# Editing a minibinder against a bacterial acyl-CoA thioester hydrolase

A tryptophan, set in a loop just before a helix, is the landmark of this site on a bacterial acyl-CoA thioester hydrolase. The site also takes in a strand and neighbouring loop residues.

Target sequence: MKSENTDRICEVKFTVPFHDLDPMEVVWHGNYFKYFDITRDALFRKLGVDLYRVYTDTQHIFPIIRTSIKHVFPLRFRDEFVCRAKLTAVDYKIGVDFIIRLTEDNRVIAKGKSQQAAVKIPEMETLFKIPDPIRHALGFE

Starting minibinder, 63 residues: GYLEISIEPVLVLDENGEPRWVATQKPYAEPEMLKSEENRKWVETIIKHAKEYLDMLNEYLDQ

Predicted starting complex, target first:
Amino acid sequence: MKSENTDRICEVKFTVPFHDLDPMEVVWHGNYFKYFDITRDALFRKLGVDLYRVYTDTQHIFPIIRTSIKHVFPLRFRDEFVCRAKLTAVDYKIGVDFIIRLTEDNRVIAKGKSQQAAVKIPEMETLFKIPDPIRHALGFE
Amino acid sequence: GYLEISIEPVLVLDENGEPRWVATQKPYAEPEMLKSEENRKWVETIIKHAKEYLDMLNEYLDQ
Repeated sequence: MKSENTDRICEVKFTVPFHDLDPMEVVWHGNYFKYFDITRDALFRKLGVDLYRVYTDTQHIFPIIRTSIKHVFPLRFRDEFVCRAKLTAVDYKIGVDFIIRLTEDNRVIAKGKSQQAAVKIPEMETLFKIPDPIRHALGFE
Repeated sequence: GYLEISIEPVLVLDENGEPRWVATQKPYAEPEMLKSEENRKWVETIIKHAKEYLDMLNEYLDQ
């Protein structure tokens, strides 16, 4: 068990806009992945990693190849919530865990996971391990 | 006791080597949660949205 390492955790606050709602007046499923994307980007920025710059400098891209979400409670118009991202692995894939909680009472709204692979272009070669410079920058060996 | 709906899109290669998103959808609910019509409707809505999202992911690949 890692005892603390908040350096690999980032939180972003959100307020549900009207445009995120479906006709049932709850947040549409796809918008949860948008919240994850924003939070994961903030996590990488906090860690000093810019994957777009890695792409332009080294011709590696990091597509999401697996994602998941567990819905526990719906989000509605103007709900305020926090999305927390935690970097969980940087080995053959980059793994990030997510938790969304309402600000009001800290109840769990949703949990998620994402995995990104490393792909070298133009060859489109999927690597078996995240390149060492990226692993080091994210605080892994 | 909560209602959980797990949806897991995964990018795979089809028989022609072309990428495709496929997904497993596994709703889980304690029996008492499914007694509520509101909860059942929410489950149906999430599953419908997940299928729409998967279609969007695959349409994006076809660009």

Every structure and binding outcome here comes from computation, not from experiment. Each mutant carries a single edit to the working design, the best binder so far, and is compared with it.

## His49Gln

Q: What happens when glutamine replaces His49 in the binder's second helix?

A: His49Gln is predicted to bind far better, and it becomes the working design. The starting binder has no reliable placement on the target. In the mutant, Gln49 hydrogen-bonds to the target's Asp22 and the backbone of His29, and rests against Trp28 and His29. An amide can both donate and accept hydrogen bonds, which plausibly suits this polar spot.

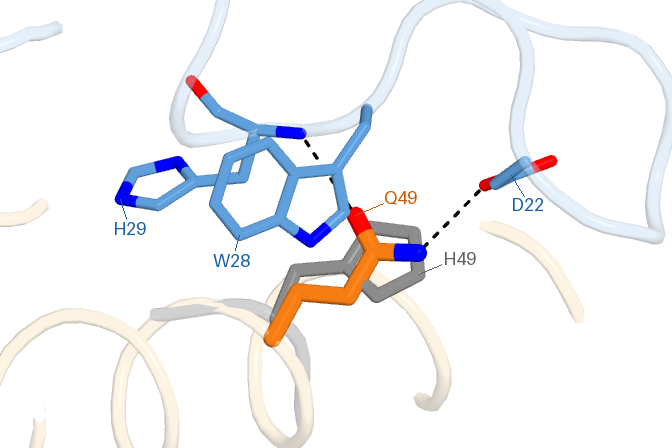
His49Gln, with the old side chain in gray, the new one in orange, and target residues Asp22, Trp28 and His29 in blue. The close-ups each come from a single predicted structure, whose polar contacts are dashed; the description keeps to bonds found in a majority of the models.

## Ser6Asp

Q: How does a negative charge fare at Ser6, in the binder's first strand?

A: Ser6Asp comes out far behind in the prediction. Serine only grazes the target's Ile69 and Lys70. Aspartate lies against Lys70 but forms no salt bridge, and the binder's Ile7 loses its packing with Ile69. Aspartate is a poor strand former and may unsettle this segment.

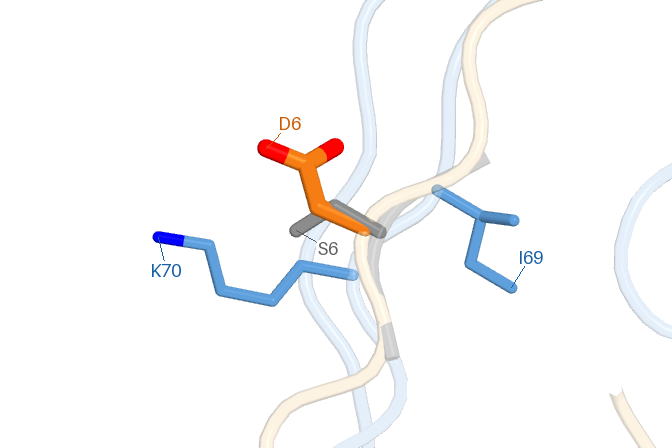
Ser6Asp beside target residues Ile69 and Lys70.

## Trp21Met

Q: What follows from exchanging Trp21, in the binder's second strand, for methionine?

A: Trp21Met is a much poorer predicted binder. Tryptophan covers the target's Ile64 and Ile65, whereas methionine finds no lasting contact, and the binder shifts. Its Leu3 takes over from Ile5 in backbone pairing with target His71, and its Ile5 replaces Ile7 against target His29. Target Lys70 loses a salt bridge with binder Glu4 and meets Tyr2 instead. The broad ring probably helps hold the binder in register.

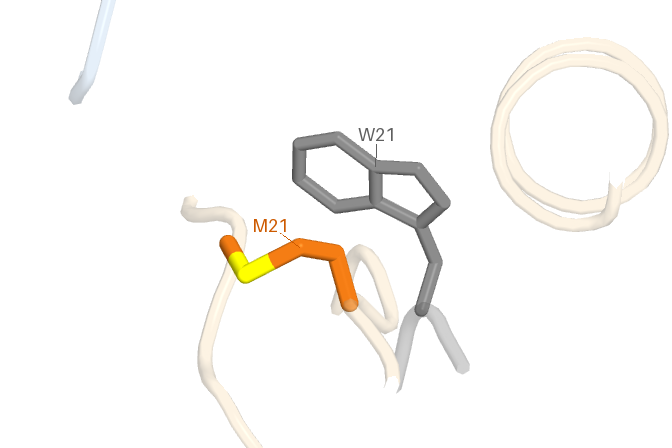
Trp21Met, with the old binder laid onto the new pose and no target residue near enough to draw.

## Leu11Lys

Q: What does lysine do in place of Leu11, in the binder's first strand?

A: Leu11Lys is predicted to diminish binding sharply. Both residues pair backbone to backbone with the target's Ile65 and lean against it, so the contacts do not explain the drop. A charge beside a hydrophobic side chain may be costly.

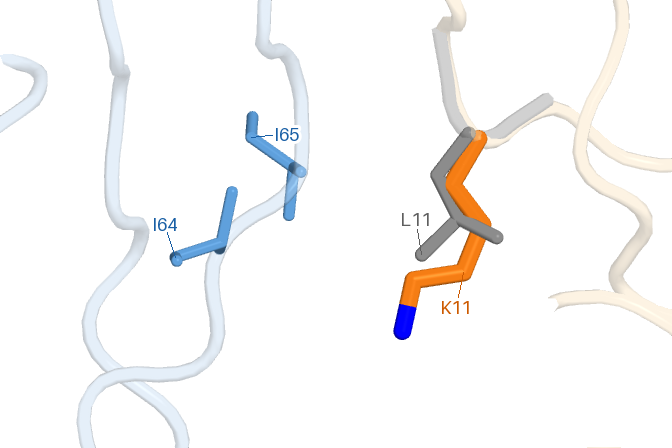
Leu11Lys near target residues Ile64 and Ile65.

## Leu11Pro

Q: And proline at the same binder position?

A: Leu11Pro is predicted to bind far worse. Where leucine has a backbone hydrogen bond and packing with the target's Ile65, the mutant cannot be placed with confidence. Proline lacks a backbone NH and restricts the chain's shape, so it likely disrupts the strand pairing.

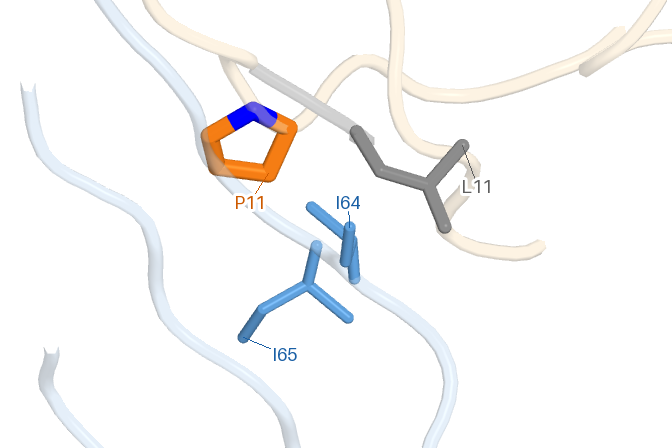
Leu11Pro laid onto the earlier design's pose, with target residues Ile64 and Ile65.

## Ile46Tyr

Q: How does the binder respond to tyrosine at Ile46, in its second helix?

A: Ile46Tyr falls far behind in the prediction. Isoleucine sits against the target's His71, while the mutant has no dependable binding arrangement. The larger ring may not fit between the helix and the target.

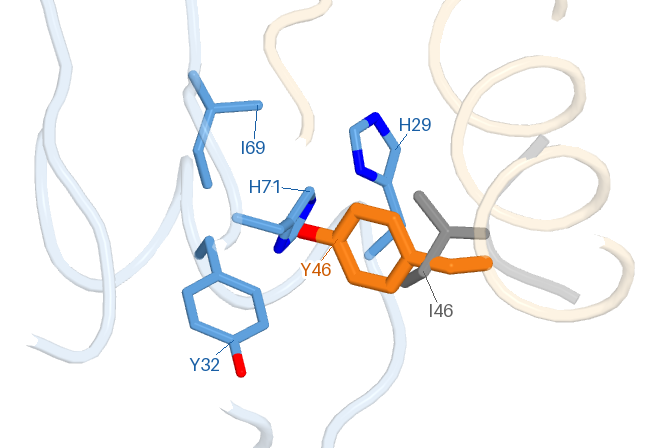
Ile46Tyr laid onto the earlier design's pose, with target residues His29, Tyr32, Ile69 and His71.

## Ile5Met

Q: What is the effect of methionine at Ile5, in the binder's first strand?

A: Ile5Met makes a far poorer predicted binder. Ile5 shares a backbone hydrogen bond with the target's His71, but with methionine the whole placement becomes uncertain. Isoleucine branches at its beta carbon, next to the backbone, and that strand-favoring shape may be what is missing.

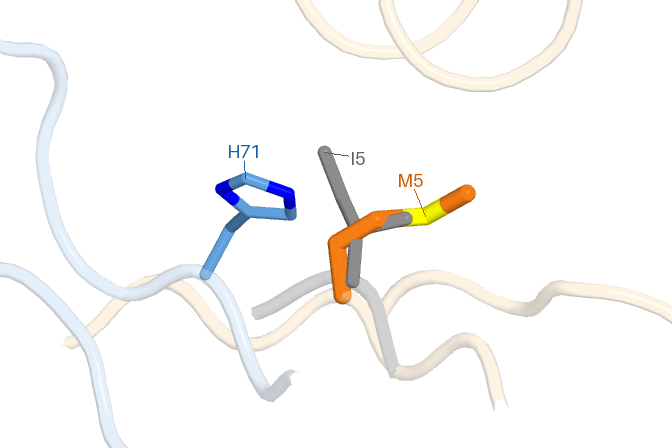
Ile5Met with target residue His71.

## Pro9Ser

Q: What happens when Pro9, in the binder's first strand, becomes serine?

A: Pro9Ser is predicted to boost binding, and it joins Gln49 in the working design. Serine keeps the backbone hydrogen bond with the target's Thr67 but gives up proline's packing there. Elsewhere, binder Tyr2 gains contact with target Val72 and Val108, and binder Glu4 forms a salt bridge with target Lys111. Removing proline may let the strand settle more naturally along its partner.

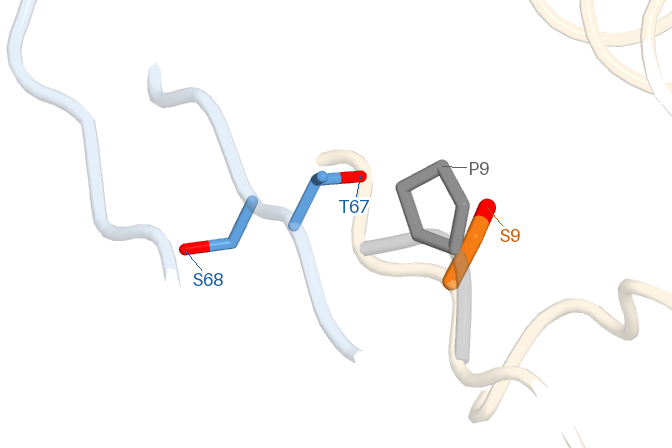
Pro9Ser alongside target residues Thr67 and Ser68.

## Lys41Arg

Q: How does arginine compare with Lys41, in the binder's second helix?

A: Lys41Arg comes out about level in the prediction, so lysine stays. Either side chain only brushes the target's Met24. Trading one positive residue for another at the fringe of the interface seems to matter little.

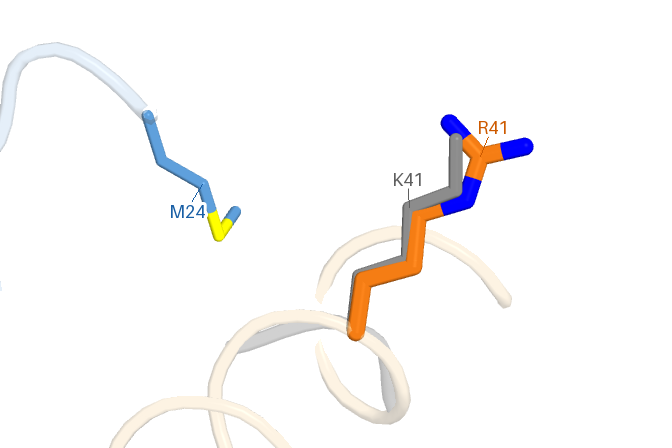
Lys41Arg near target residue Met24.

## Ile7Val

Q: What comes of shortening Ile7, in the binder's first strand, to valine?

A: Ile7Val comes out ahead in the prediction, so the working design now carries Val7, Ser9 and Gln49. Like isoleucine, valine nestles against the target's His29 and Ile69 and pairs with the Ile69 backbone. The recently gained contacts of binder Tyr2 and Glu4 disappear, so contacts alone do not account for the improvement. Perhaps the smaller branched side chain fits more easily.

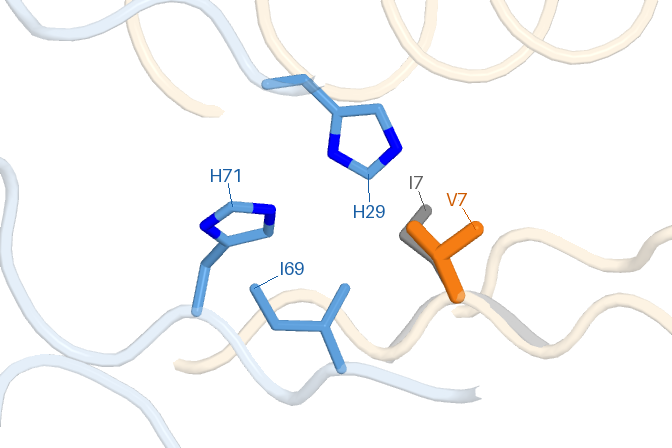
Ile7Val among target residues His29, Ile69 and His71.

## Gln49His

Q: What if binder position 49 now returns to histidine?

A: Gln49His is predicted to bind about as well, and glutamine stays. Histidine keeps the hydrogen bond to the target's Asp22 and the packing with Asp22 and Trp28, but loses glutamine's contacts with His29. With Val7 and Ser9 present, the binder apparently depends less on glutamine. An edit's value can change with the sequence around it.

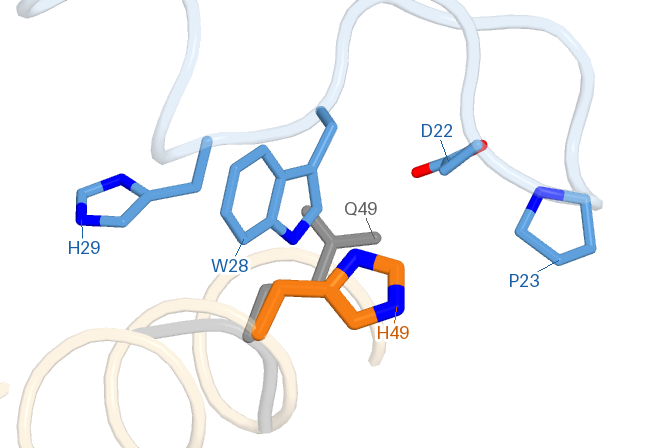
Gln49His with target residues Asp22, Pro23, Trp28 and His29.

## Ile46Leu

Q: How does leucine, an isomer of isoleucine, fare at the binder's helical position 46?

A: Ile46Leu is predicted to bind much worse. Both side chains touch the target's His71, but binder Ile5 loses its packing with His71, as does binder Val7 with target Ile69. Moving the branch point may nudge the neighbouring strand out of its fit.

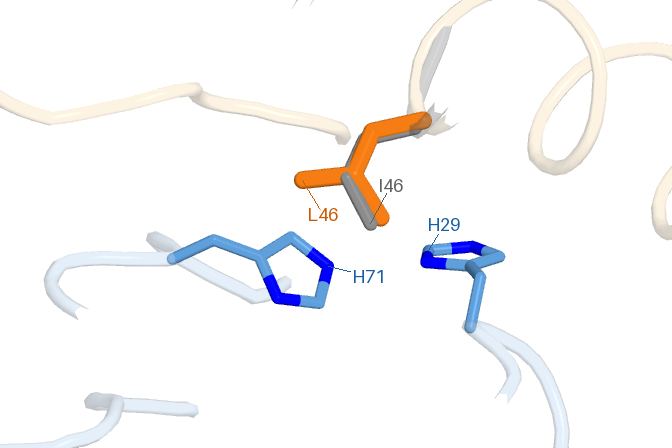
Ile46Leu beside target residues His29 and His71.

## Ser6Asp with Val7 and Ser9

Q: What does aspartate do at binder position 6 now that the surrounding strand has changed?

A: Ser6Asp is again a far poorer predicted binder. Serine's glancing contact with the target's Ile69 and Lys70 gives way to packing against Lys70. Binder Glu4 gains a salt bridge with Lys70, and binder Trp21 reaches target Arg66. These gains leave the result unexplained, though aspartate's low strand preference would fit both attempts.

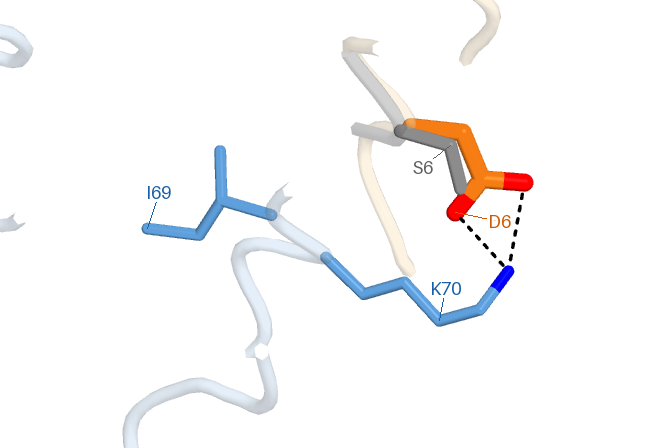
Ser6Asp with target residues Ile69 and Lys70.

## Leu11Gln

Q: How does neutral, polar glutamine do in place of the binder's Leu11?

A: Leu11Gln is predicted to diminish binding. The backbone bond and packing with the target's Ile65 persist, while binder Tyr2 picks up target Val72 and Val108, and binder Glu4 forms a salt bridge with target Lys70. The contacts offer no clear cause, but an amide may be a poorer partner for Ile65 than leucine is.

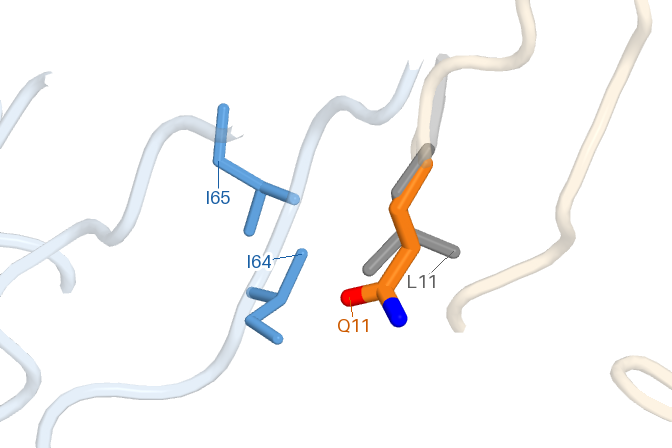
Leu11Gln next to target residues Ile64 and Ile65.

## Ser6Ala

Q: What happens when the binder's Ser6 is trimmed to alanine?

A: Ser6Ala leaves predicted binding essentially unchanged, and serine is kept. Alanine skims the target's Ile69 and Lys70 just as serine does. The hydroxyl looks dispensable, which suggests that aspartate's penalty comes from what it introduces.

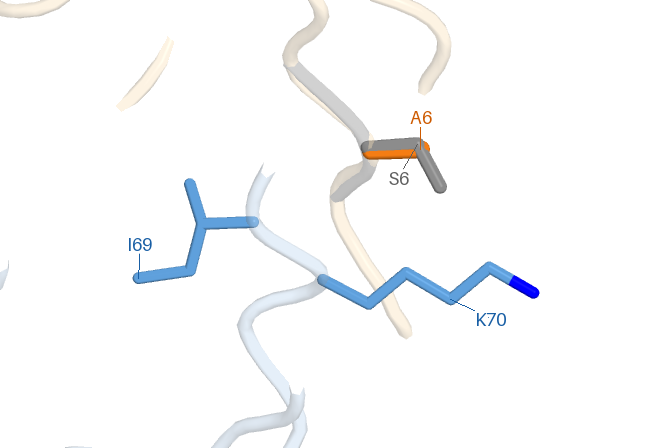
Ser6Ala near target residues Ile69 and Lys70.

## Trp42Leu

Q: What results from putting leucine at Trp42, in the binder's second helix?

A: Trp42Leu comes out far behind in the prediction. Tryptophan spans the target's His71, Val72, Phe73 and Pro74, where the strand runs into a loop. Leucine reaches only Pro74. Hydrophobic character alone seems insufficient without the breadth of the ring.

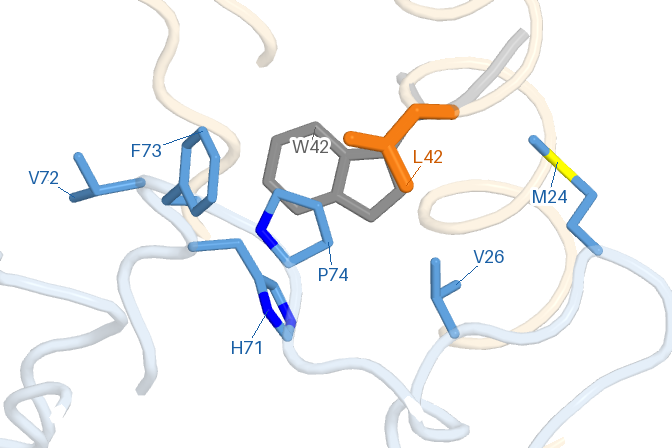
Trp42Leu with target residues Met24, Val26, His71, Val72, Phe73 and Pro74.

## Ile5Leu

Q: How does leucine compare with Ile5 in the binder's first strand?

A: Ile5Leu is predicted to bind worse. It keeps the backbone bond with the target's His71 but loses the packing there, and binder Val7 no longer presses on target Ile69. New salt bridges from binder Glu4 to target Lys70 and Lys111 do not compensate, nor does binder Trp21 meeting target Arg66. As with methionine, the loss of beta branching is a plausible cause.

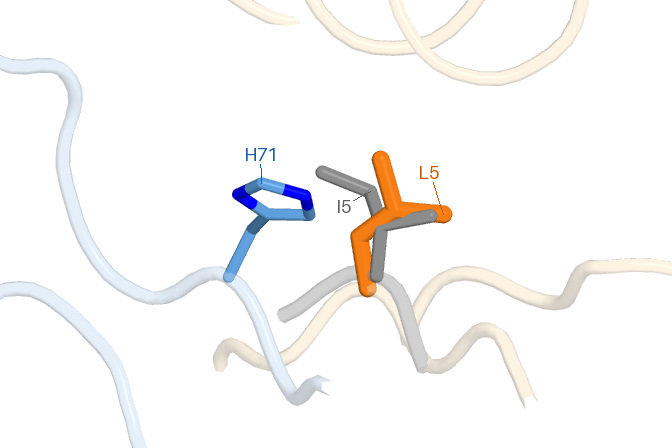
Ile5Leu beside target residue His71.

## Leu11Met

Q: What does methionine, a flexible hydrophobic residue, do at the binder's Leu11?

A: Leu11Met is a poorer predicted binder, so leucine remains. Backbone pairing and packing with the target's Ile65 survive, and binder Tyr2 and Glu4 gain the same contacts as with glutamine. Nothing in these contacts explains the decline, but leucine's shape may matter along with its hydrophobicity.

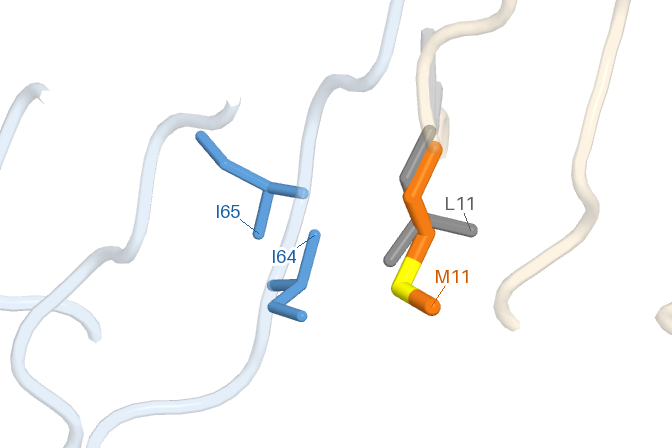
Leu11Met with target residues Ile64 and Ile65.

## What this target wants from a binder

The best design overall combines Ile7Val, Pro9Ser and His49Gln. It is predicted to bind far better than the start, with a confidently modelled interface.

Final sequence: GYLEISVESVLVLDENGEPRWVATQKPYAEPEMLKSEENRKWVETIIKQAKEYLDMLNEYLDQ

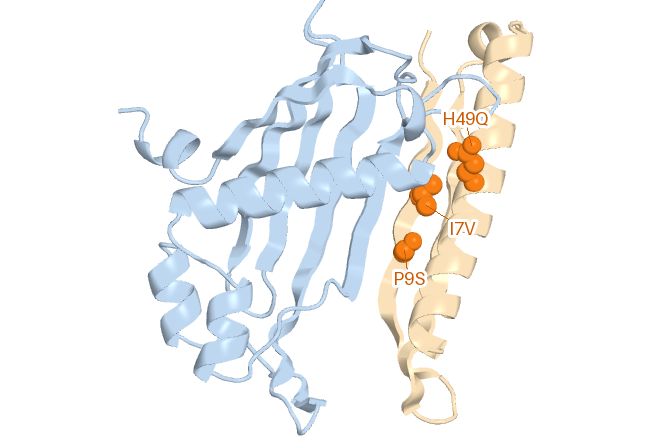
The whole final complex, with the target in pale blue, the binder in pale orange, and the side chains changed by Ile7Val, Pro9Ser and His49Gln as orange spheres.

The predictions favor a binder strand that pairs with the target's strand, with binder positions 5, 7, 9 and 11 hydrogen-bonding to the backbones of His71, Ile69, Thr67 and Ile65, respectively. They prefer beta-branched isoleucine at 5, the smaller valine at 7, serine over proline at 9, and hydrophobic leucine at 11. Between these, binder Glu8 forms a salt bridge with target Arg66 and binder Val10 rests against it, though neither is tested by an edit.

They also favor broad aromatic side chains near both ends of that pairing: binder Trp21 over target Ile64 and Ile65, and binder Trp42 across target His71 to Pro74. In the binder's helix, position 46 does best as isoleucine. Position 49 suits a hydrogen-bonding partner for target Asp22, either glutamine or, once Val7 and Ser9 are present, histidine. The binder's untested Tyr53 and Met56 add cover over the landmark Trp28.

In the binder, the predictions argue against proline at 9 or 11, aspartate at 6, lysine, glutamine or methionine at 11, and smaller replacements for the tryptophans. Even isoleucine to leucine is costly at 5 and 46. Extra salt bridges from binder Glu4 appear in several poorer predicted binders, so the fit of the central strand and its hydrophobic neighbours looks the better guide.